Q: The target is a bacterial MIP18 family-like domain-containing protein, with this sequence: MDLKDKVIERLKTVIDAETGMDVISMRLIKDLMITNESKVSFKFRPSSSVCPLVFPLAFKIQKAVKEIEEVKELKMVVTDHQMSEELNNLLRAD

The starting binder is a nanobody, numbered sequentially rather than by an antibody scheme: QVQLQESGGGLVQAGGSLRLSCTYSGQTLLILFMGWFRQAPGKERETVATIQMFTGKAQYADAVKGRFTISRDNAKDTVYLEMNSLKPEDTAVYYCASRLVGSSGGRFENWGQGTQVTVSS

Structure prediction before any mutation:
């Protein structure tokens, strides 16, 4: 199973508490790319542009992907949310 | 909103140890940071340690690095400050505070009542 498939399968375990659905089924993960067989990038487009519960979900997504052994680097960008700048700054600092 | 309650302060001899607790309640999923702050008589309140509540990553003031540890127990809705190798200059009222997601100006806006820590020589 290649790294892209591992990332998708791991993200299927990340559940949005408000809907009870995983973030892959909800189509919240956009432009998923693997480079150098170890660098993962994608956009996270939340289902709401205003709900502050985007924060715990974004960190759950980040943690899930970073726990994959082959992942050496993760670039995750939150889009289409009023607090995305602050959230992206926090995600980059971790 | 979020309510905070500190406990664990007291009198301790220099070189000793003490653990402070801060129990939080209310809209706890929106707590971005918890922090410990202190204010000695005649001084401005200062940051001691903060912890990011989604990652567990901590930051410390230089004066306490290596001696103090901030930690969390989400099952108990509690944040701790373990204070080791205490010095008389650590004497202060210690406050727990929270910063919520989306807070104005990035400020810690919810504060406890404070707990006195006194370190005797």
């Amino acid at each position: 199973m290649d790294l892209k498939d591992k990332v998708i399968e791991r993200l299927k375990t990340v559940i949005d508490a408000e809907t009870g659905m995983d973030v892959i089924s909800m189509r919240l993960i956009k432009d998923l790319m693997i480079t150098n067989e170890s660098k993962v990038s994608f956009k996270f487009r939340p289902s709401s542009s205003v709900c502050p519960l985007v924060f715990p979900l974004a960190f759950k997504i980040q943690k899930a992907v970073k726990e994959i052994e082959e992942v050496k680097e993760l670039k995750m960008v939150v889009t289409d949310h009023q607090m995305s700048e602050e959230l992206n700054n926090l995600l980059r600092a971790d | 909103q979020v309510q905070l309650q500190e406990s664990g302060g007291g009198l301790v001899q220099a070189g000793g140890s003490l653990r402070l607790s801060c129990t939080y309640s209310g809209q706890t999923l929106l707590i971005l940071f918890m922090g410990w702050f202190r204010q000695a008589p005649g001084k401005e309140r200062e940051t001691v340690a903060t912890i990011q509540m989604f990652t567990g990553k901590a930051q410390y003031a230089d004066a306490v690095k290596g001696r103090f540890t901030i930690s969390r127990d989400n099952a108990k809705d509690t944040v701790y400050l373990e204070m080791n190798s205490l010095k008389p200059e650590d004497t202060a009222v210690y406050y727990c505070a929270s910063r919520l997601v989306g807070s104005s100006g990035g400020r810690f806006e919810n504060w406890g009542q404070g707990t006195q820590v006194t370190v005797s020589s």

Where do they meet?

A: On a largely hydrophobic, mostly helical surface. The binder's CDR1 loop lies against target Pro52, Leu53 and Leu90, and CDR2 against target Phe55, Pro56, Phe59 and Asp94. CDR3 reaches target Pro52, Phe55 and Glu86. All structures here are predicted, and every verdict on binding rests on their computed interface scores. Each mutant is made from the incumbent, the best binder so far, and compared with it.

Q: What do p.Leu32Asp, p.Phe33Tyr and p.Phe54Leu do together? Binder Leu32 and Phe33 in CDR1 rest on target Leu90, and Phe54 in CDR2 on target Phe55, Pro56 and Phe59.

A: The mutant is far inferior by the score, with no reliable placement on the target. A charge beside Leu90 or the lost ring at position 54 could hurt, but the causes cannot be separated.

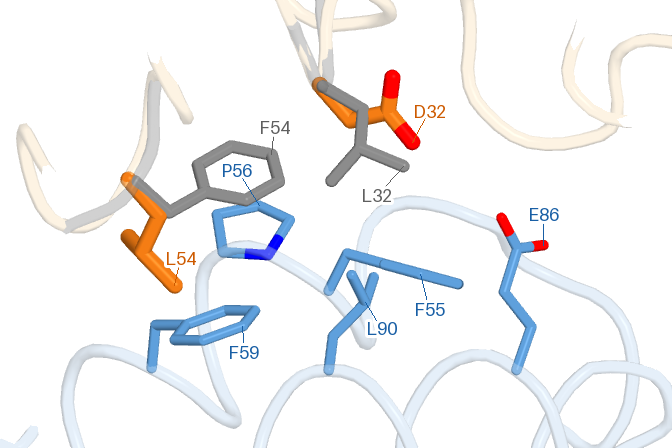
Mutations p.Phe54Leu and p.Leu32Asp, laid onto the incumbent's pose near target Phe55, Phe59 and Leu90, with old side chains gray, new ones orange and target residues blue. Here and below, any dashes link polar atoms that lie close in one sampled model; the discussion ignores those that don't recur across predictions.

Q: And p.Leu30Phe, p.Phe33Thr and p.Gln52Asn? In CDR1, Leu30 contacts target Pro52 and Phe33 target Leu90, while CDR2's Gln52 grazes target Phe59.

A: By the score, this is much inferior, and its binding mode is uncertain. Threonine may be too short to cover Leu90, though either other mutation could contribute.

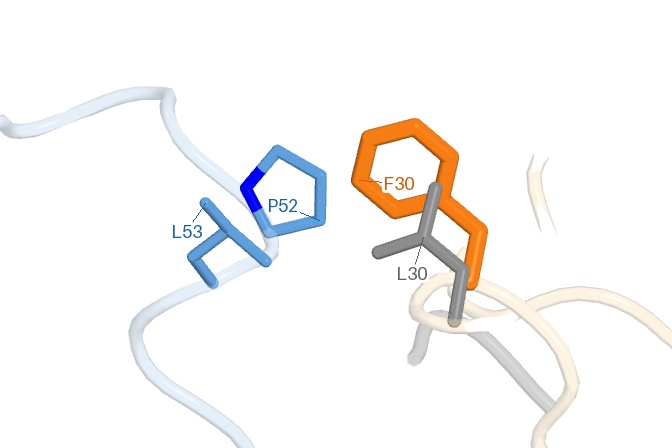
Mutation p.Leu30Phe beside target Pro52 and Leu53.

Q: What about p.Leu30Ser with p.Val101Tyr? Both original residues touch target Pro52, and Val101, in CDR3, also meets target Phe55.

A: The pair is inferior by a wide margin, and no dependable pose emerges. Serine gives up nonpolar surface while tyrosine adds bulk, and either might spoil the fit around Pro52.

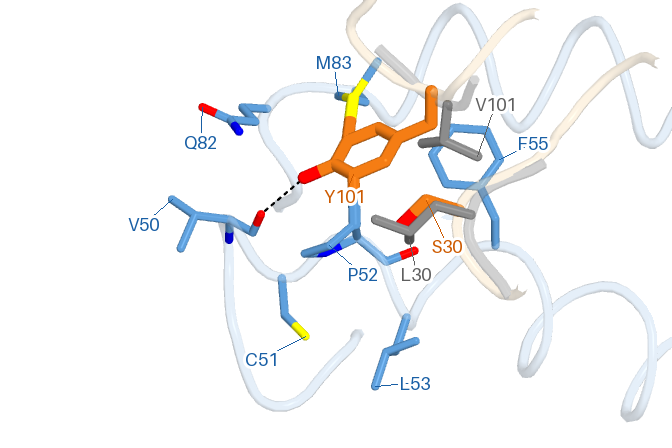
Mutations p.Val101Tyr and p.Leu30Ser near target Pro52, Leu53, Phe55 and Met83.

Q: How do p.Leu32Asn, p.Thr55Tyr and p.Val101Leu fare? Leu32 sits on target Leu90, CDR2's Thr55 on target Phe59 and Asp94, and Val101 on target Pro52 and Phe55.

A: The score makes them far inferior, with the complex left undefined. A polar amide facing Leu90 and crowding by the two larger residues are both possible explanations.

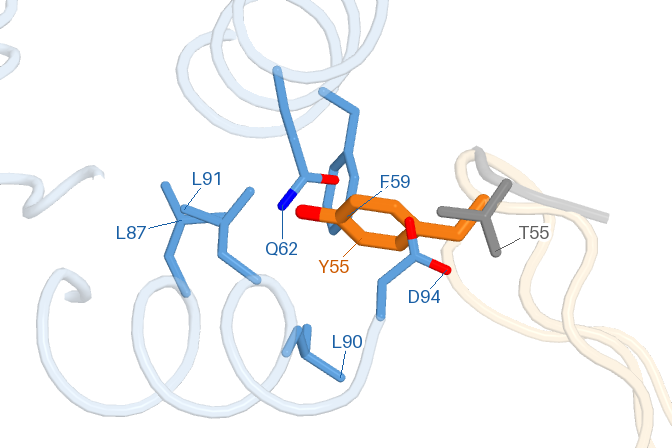
Mutation p.Thr55Tyr, overlaid on the incumbent's pose near target Phe59, Leu91 and Asp94.

Q: Take p.Gln52Arg with p.Phe54Leu, in CDR2. Gln52 brushes target Phe59, and Phe54 spans target Phe55, Pro56 and Phe59.

A: This mutant is markedly inferior and cannot be placed with confidence. Both mutants carrying Leu54 lose their pose, hinting that the ring matters, but neither tests it alone.

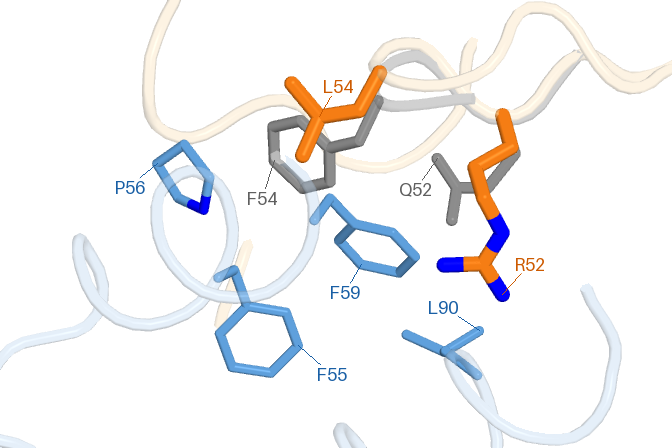
Mutations p.Phe54Leu and p.Gln52Arg, overlaid on the incumbent's pose near target Phe55, Pro56 and Phe59.

Q: What comes of p.Gly102Pro? This CDR3 glycine only skims target Met83 and Glu86.

A: It is inferior by the score. The proline does settle against Met83, but it restricts the backbone and has no amide hydrogen to donate, which may outweigh that contact.

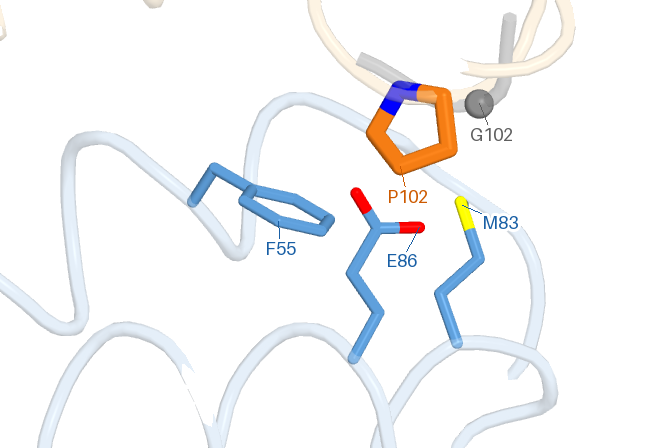
Mutation p.Gly102Pro near target Phe55, Met83 and Glu86.

Q: And p.Phe54Tyr, at the CDR2 ring lying across target Phe55, Pro56 and Phe59?

A: It is superior by the score and becomes the incumbent. Tyrosine keeps the same partners, with a flat aromatic face that suits phenylalanine and proline rings. The contacts do not reveal why the added hydroxyl helps.

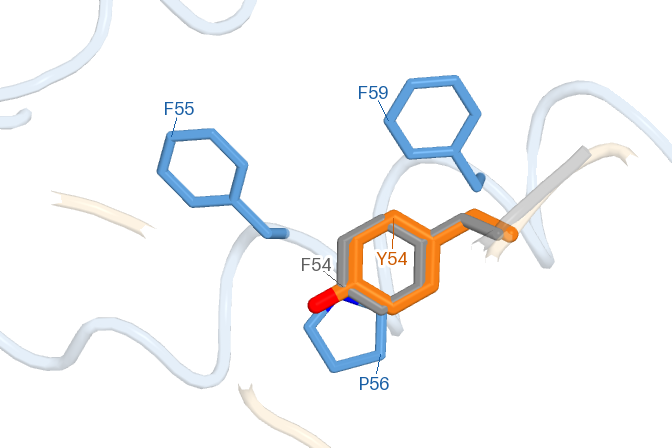
Mutation p.Phe54Tyr against target Phe55, Pro56 and Phe59.

Q: What about p.Leu32Val with p.Val101Pro? Leu32 leans on target Leu90, and in this incumbent Val101 touches target Phe55 and Met83.

A: The score rates the pair superior, and both join Tyr54 in the incumbent. Val32 still meets Leu90, while Pro101 lies against target Pro52 and Phe55. Elsewhere, binder Leu30 gains target Leu53, binder Gln52 closes on target Phe59, and the backbone of binder Gly102 hydrogen-bonds to target Glu86. Compact side chains and a stiffer CDR3 may seat the loops better, though neither mutation can claim the credit alone.

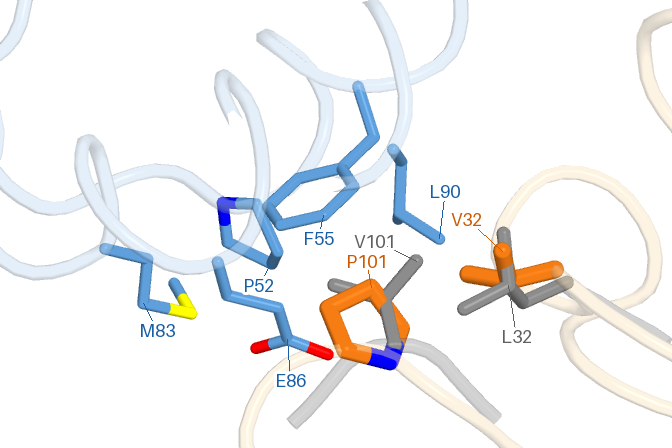
Mutations p.Val101Pro and p.Leu32Val near target Pro52, Phe55, Met83 and Leu90.

Q: Consider p.Leu29Ala, p.Leu30Pro and p.Gln52Met. CDR1's Leu29 now hardly reaches target Leu53 and Pro56, Leu30 covers target Pro52 and Leu53, and Gln52 rests on target Phe59.

A: This mutant is superior by the score, so all three carry forward. Ala29 touches target Pro52, Pro30 adds target Pro56 to its predecessor's contacts, and Met52 stays on Phe59. A more compact CDR1 may nestle closer, and methionine plausibly suits an aromatic neighbor better than an amide does, but their shares are unknown.

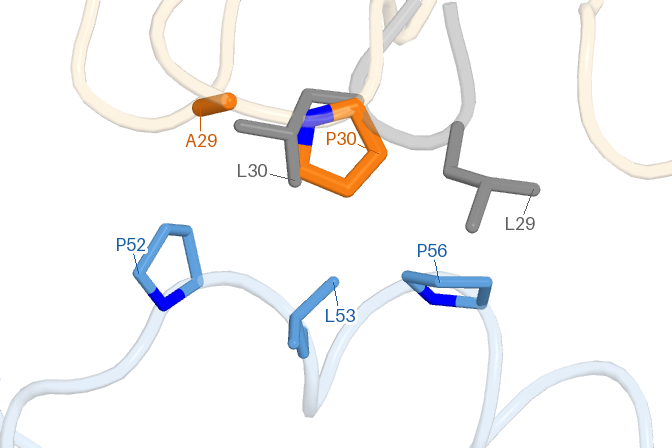
Mutations p.Leu30Pro and p.Leu29Ala beside target Pro52, Leu53 and Pro56.

Q: What happens with p.Met52Asn, p.Tyr54Trp and p.Lys57His, all in CDR2? Met52 contacts target Phe59, Tyr54 target Phe55, Pro56 and Phe59, and Lys57 just grazes target Asp94.

A: The result is far inferior, without a trustworthy pose. Asparagine may cover Phe59 poorly or tryptophan may be too large, and histidine's part is unclear.

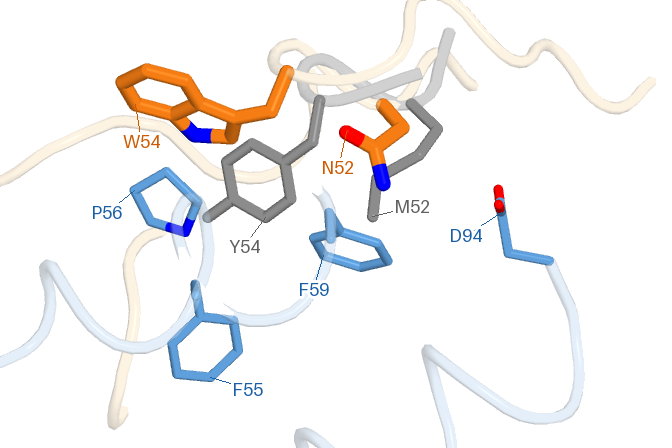
Mutations p.Tyr54Trp and p.Met52Asn near target Phe55, Pro56 and Phe59.

Q: And p.Phe33Asn alone, where CDR1 presses on target Leu90?

A: By the score it is inferior. Asn33 holds no consistent contact with the target, suggesting that a short polar side chain cannot replace the ring's packing.

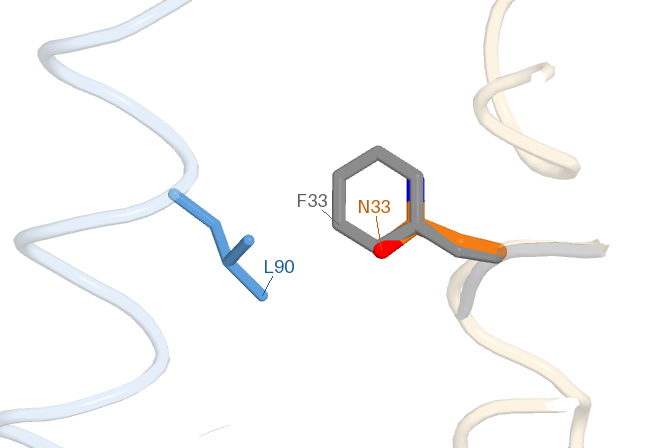
Mutation p.Phe33Asn near target Leu90.

Q: How about p.Phe33Ser, p.Lys57Ile and p.Pro101Leu? Phe33 meets target Leu90, Lys57 brushes target Asp94, and Pro101 sits on target Pro52 and Phe55.

A: Together they are heavily inferior, and the prediction finds no convincing arrangement. Losing the Phe33 ring probably contributes, given the asparagine result, and CDR3 may also miss its proline.

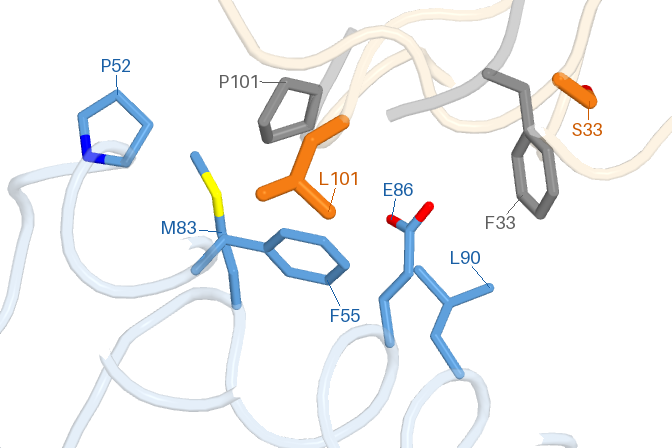
Mutations p.Pro101Leu and p.Phe33Ser near target Pro52, Phe55 and Leu90.

Q: What does p.Phe33Leu do at that same contact with target Leu90?

A: It is far inferior by the score, with no reliable pose. Hydrophobicity alone seems insufficient, so the ring's shape or reach probably matters. The contacts do not explain why leucine fares worse than asparagine.

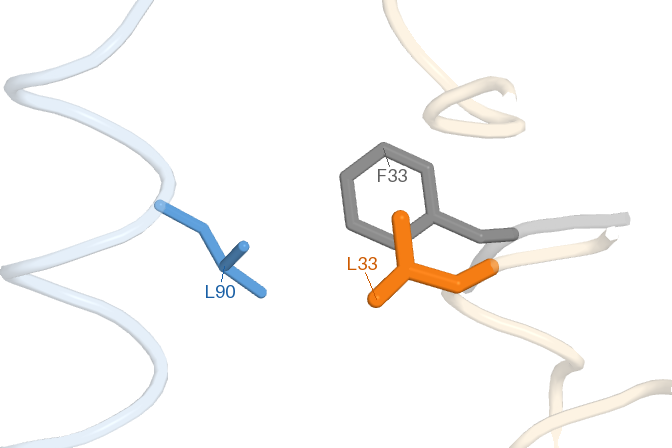
Mutation p.Phe33Leu near target Leu90.

Q: And p.Thr55Arg? In the incumbent, this CDR2 threonine lies against target Phe59.

A: The score puts it far inferior. Arg55 keeps Phe59, packs against target Leu91, and hydrogen-bonds to target Gln62 and the Leu91 backbone, but it also brings positive charge near target Lys66. Binder Val32 trades target Leu90 for Phe55, binder Met52 picks up Leu90, and binder Tyr54 loses target Phe55. Repulsion and disturbed packing probably outweigh the new bonds.

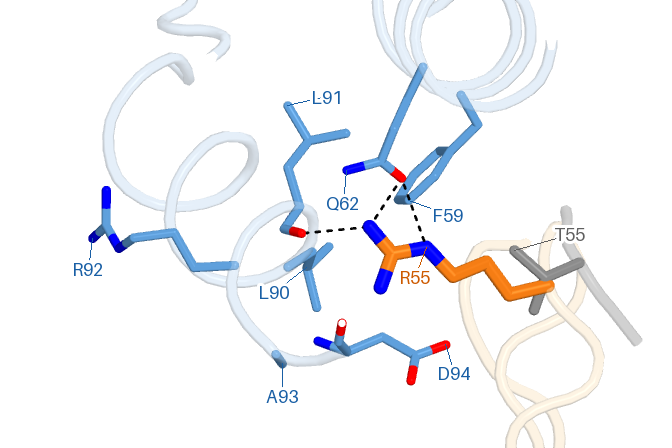
Mutation p.Thr55Arg among target Phe59, Gln62, Leu91 and Asp94.

Q: What of p.Pro30Arg, p.Met52Asn and p.Lys57Arg? Pro30 covers target Pro52, Leu53 and Pro56, Met52 touches target Phe59, and Lys57 skims target Asp94.

A: This combination is greatly inferior, and its placement is uncertain. Arginine at position 30 seems a poor match for a nonpolar patch. Every mutant with Asn52 also loses its pose, though always alongside other mutations.

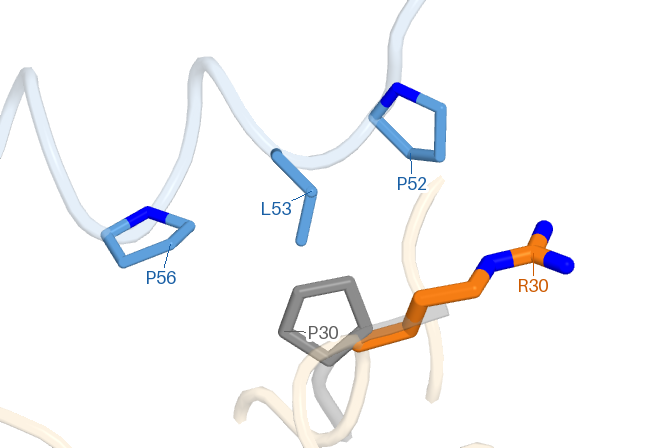
Mutation p.Pro30Arg beside target Pro52, Leu53 and Pro56.

Q: And p.Arg99His? This CDR3 arginine forms a salt bridge with target Glu86.

A: The mutant is inferior by a large margin and has no dependable pose. Histidine is shorter and mostly neutral at physiological pH, so it probably cannot sustain the bridge.

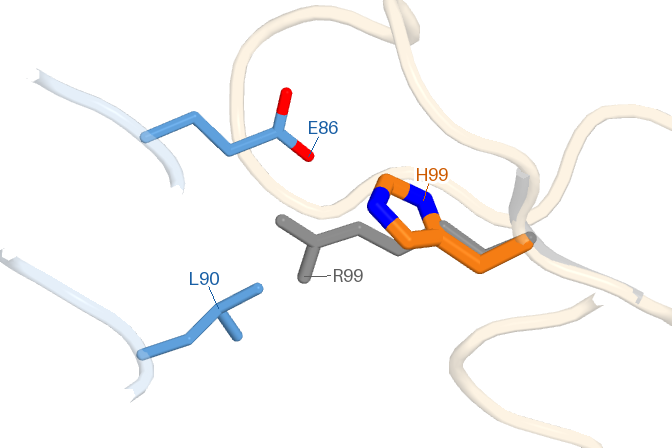
Mutation p.Arg99His, overlaid on the incumbent's pose near target Glu86 and Leu90.

Q: Which design is best overall?

A: The one carrying p.Leu29Ala, p.Leu30Pro, p.Leu32Val, p.Gln52Met, p.Phe54Tyr and p.Val101Pro. It is far superior to the start by the score, and its interface is predicted with confidence.

Its sequence is: QVQLQESGGGLVQAGGSLRLSCTYSGQTAPIVFMGWFRQAPGKERETVATIMMYTGKAQYADAVKGRFTISRDNAKDTVYLEMNSLKPEDTAVYYCASRLPGSSGGRFENWGQGTQVTVSS

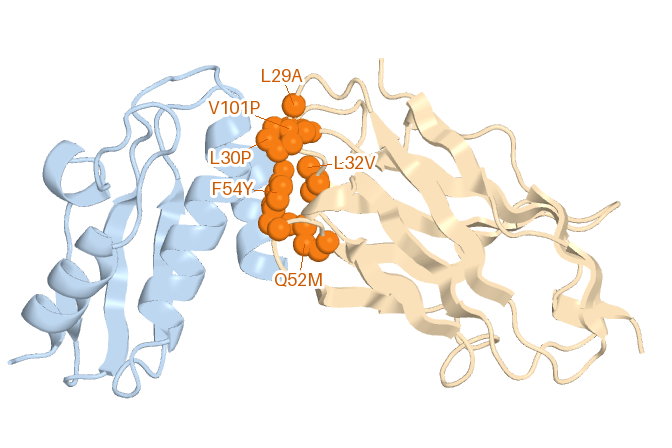
The whole final complex, with the target pale blue, the binder pale orange and side chains that differ from the start as orange spheres.

Q: What does this target want from a binder?

A: The predictions favor close nonpolar packing, with polar anchors at target Glu86. Around target Pro52, Leu53 and Phe55, they favor compact binder residues: Ala29, Pro30 and Pro101. Target Leu90 is best served by binder Phe33 with Val32 beside it. Binder Tyr54 spans target Phe55, Pro56 and Phe59, while Met52 and the small Thr55 also cover Phe59. Glu86 takes a salt bridge from binder Arg99 and a backbone hydrogen bond from Gly102. The choices at binder positions 29, 30, 32, 52 and 101 are supported only in combination.

Single mutations argue against swapping Phe33 for leucine or asparagine, Arg99 for histidine, Gly102 for proline, or Thr55 for an arginine that approaches target Lys66. More tentatively, the combined mutations argue against charged or short polar residues facing the hydrophobic patches, leucine or tryptophan at binder position 54, and bulk at position 101.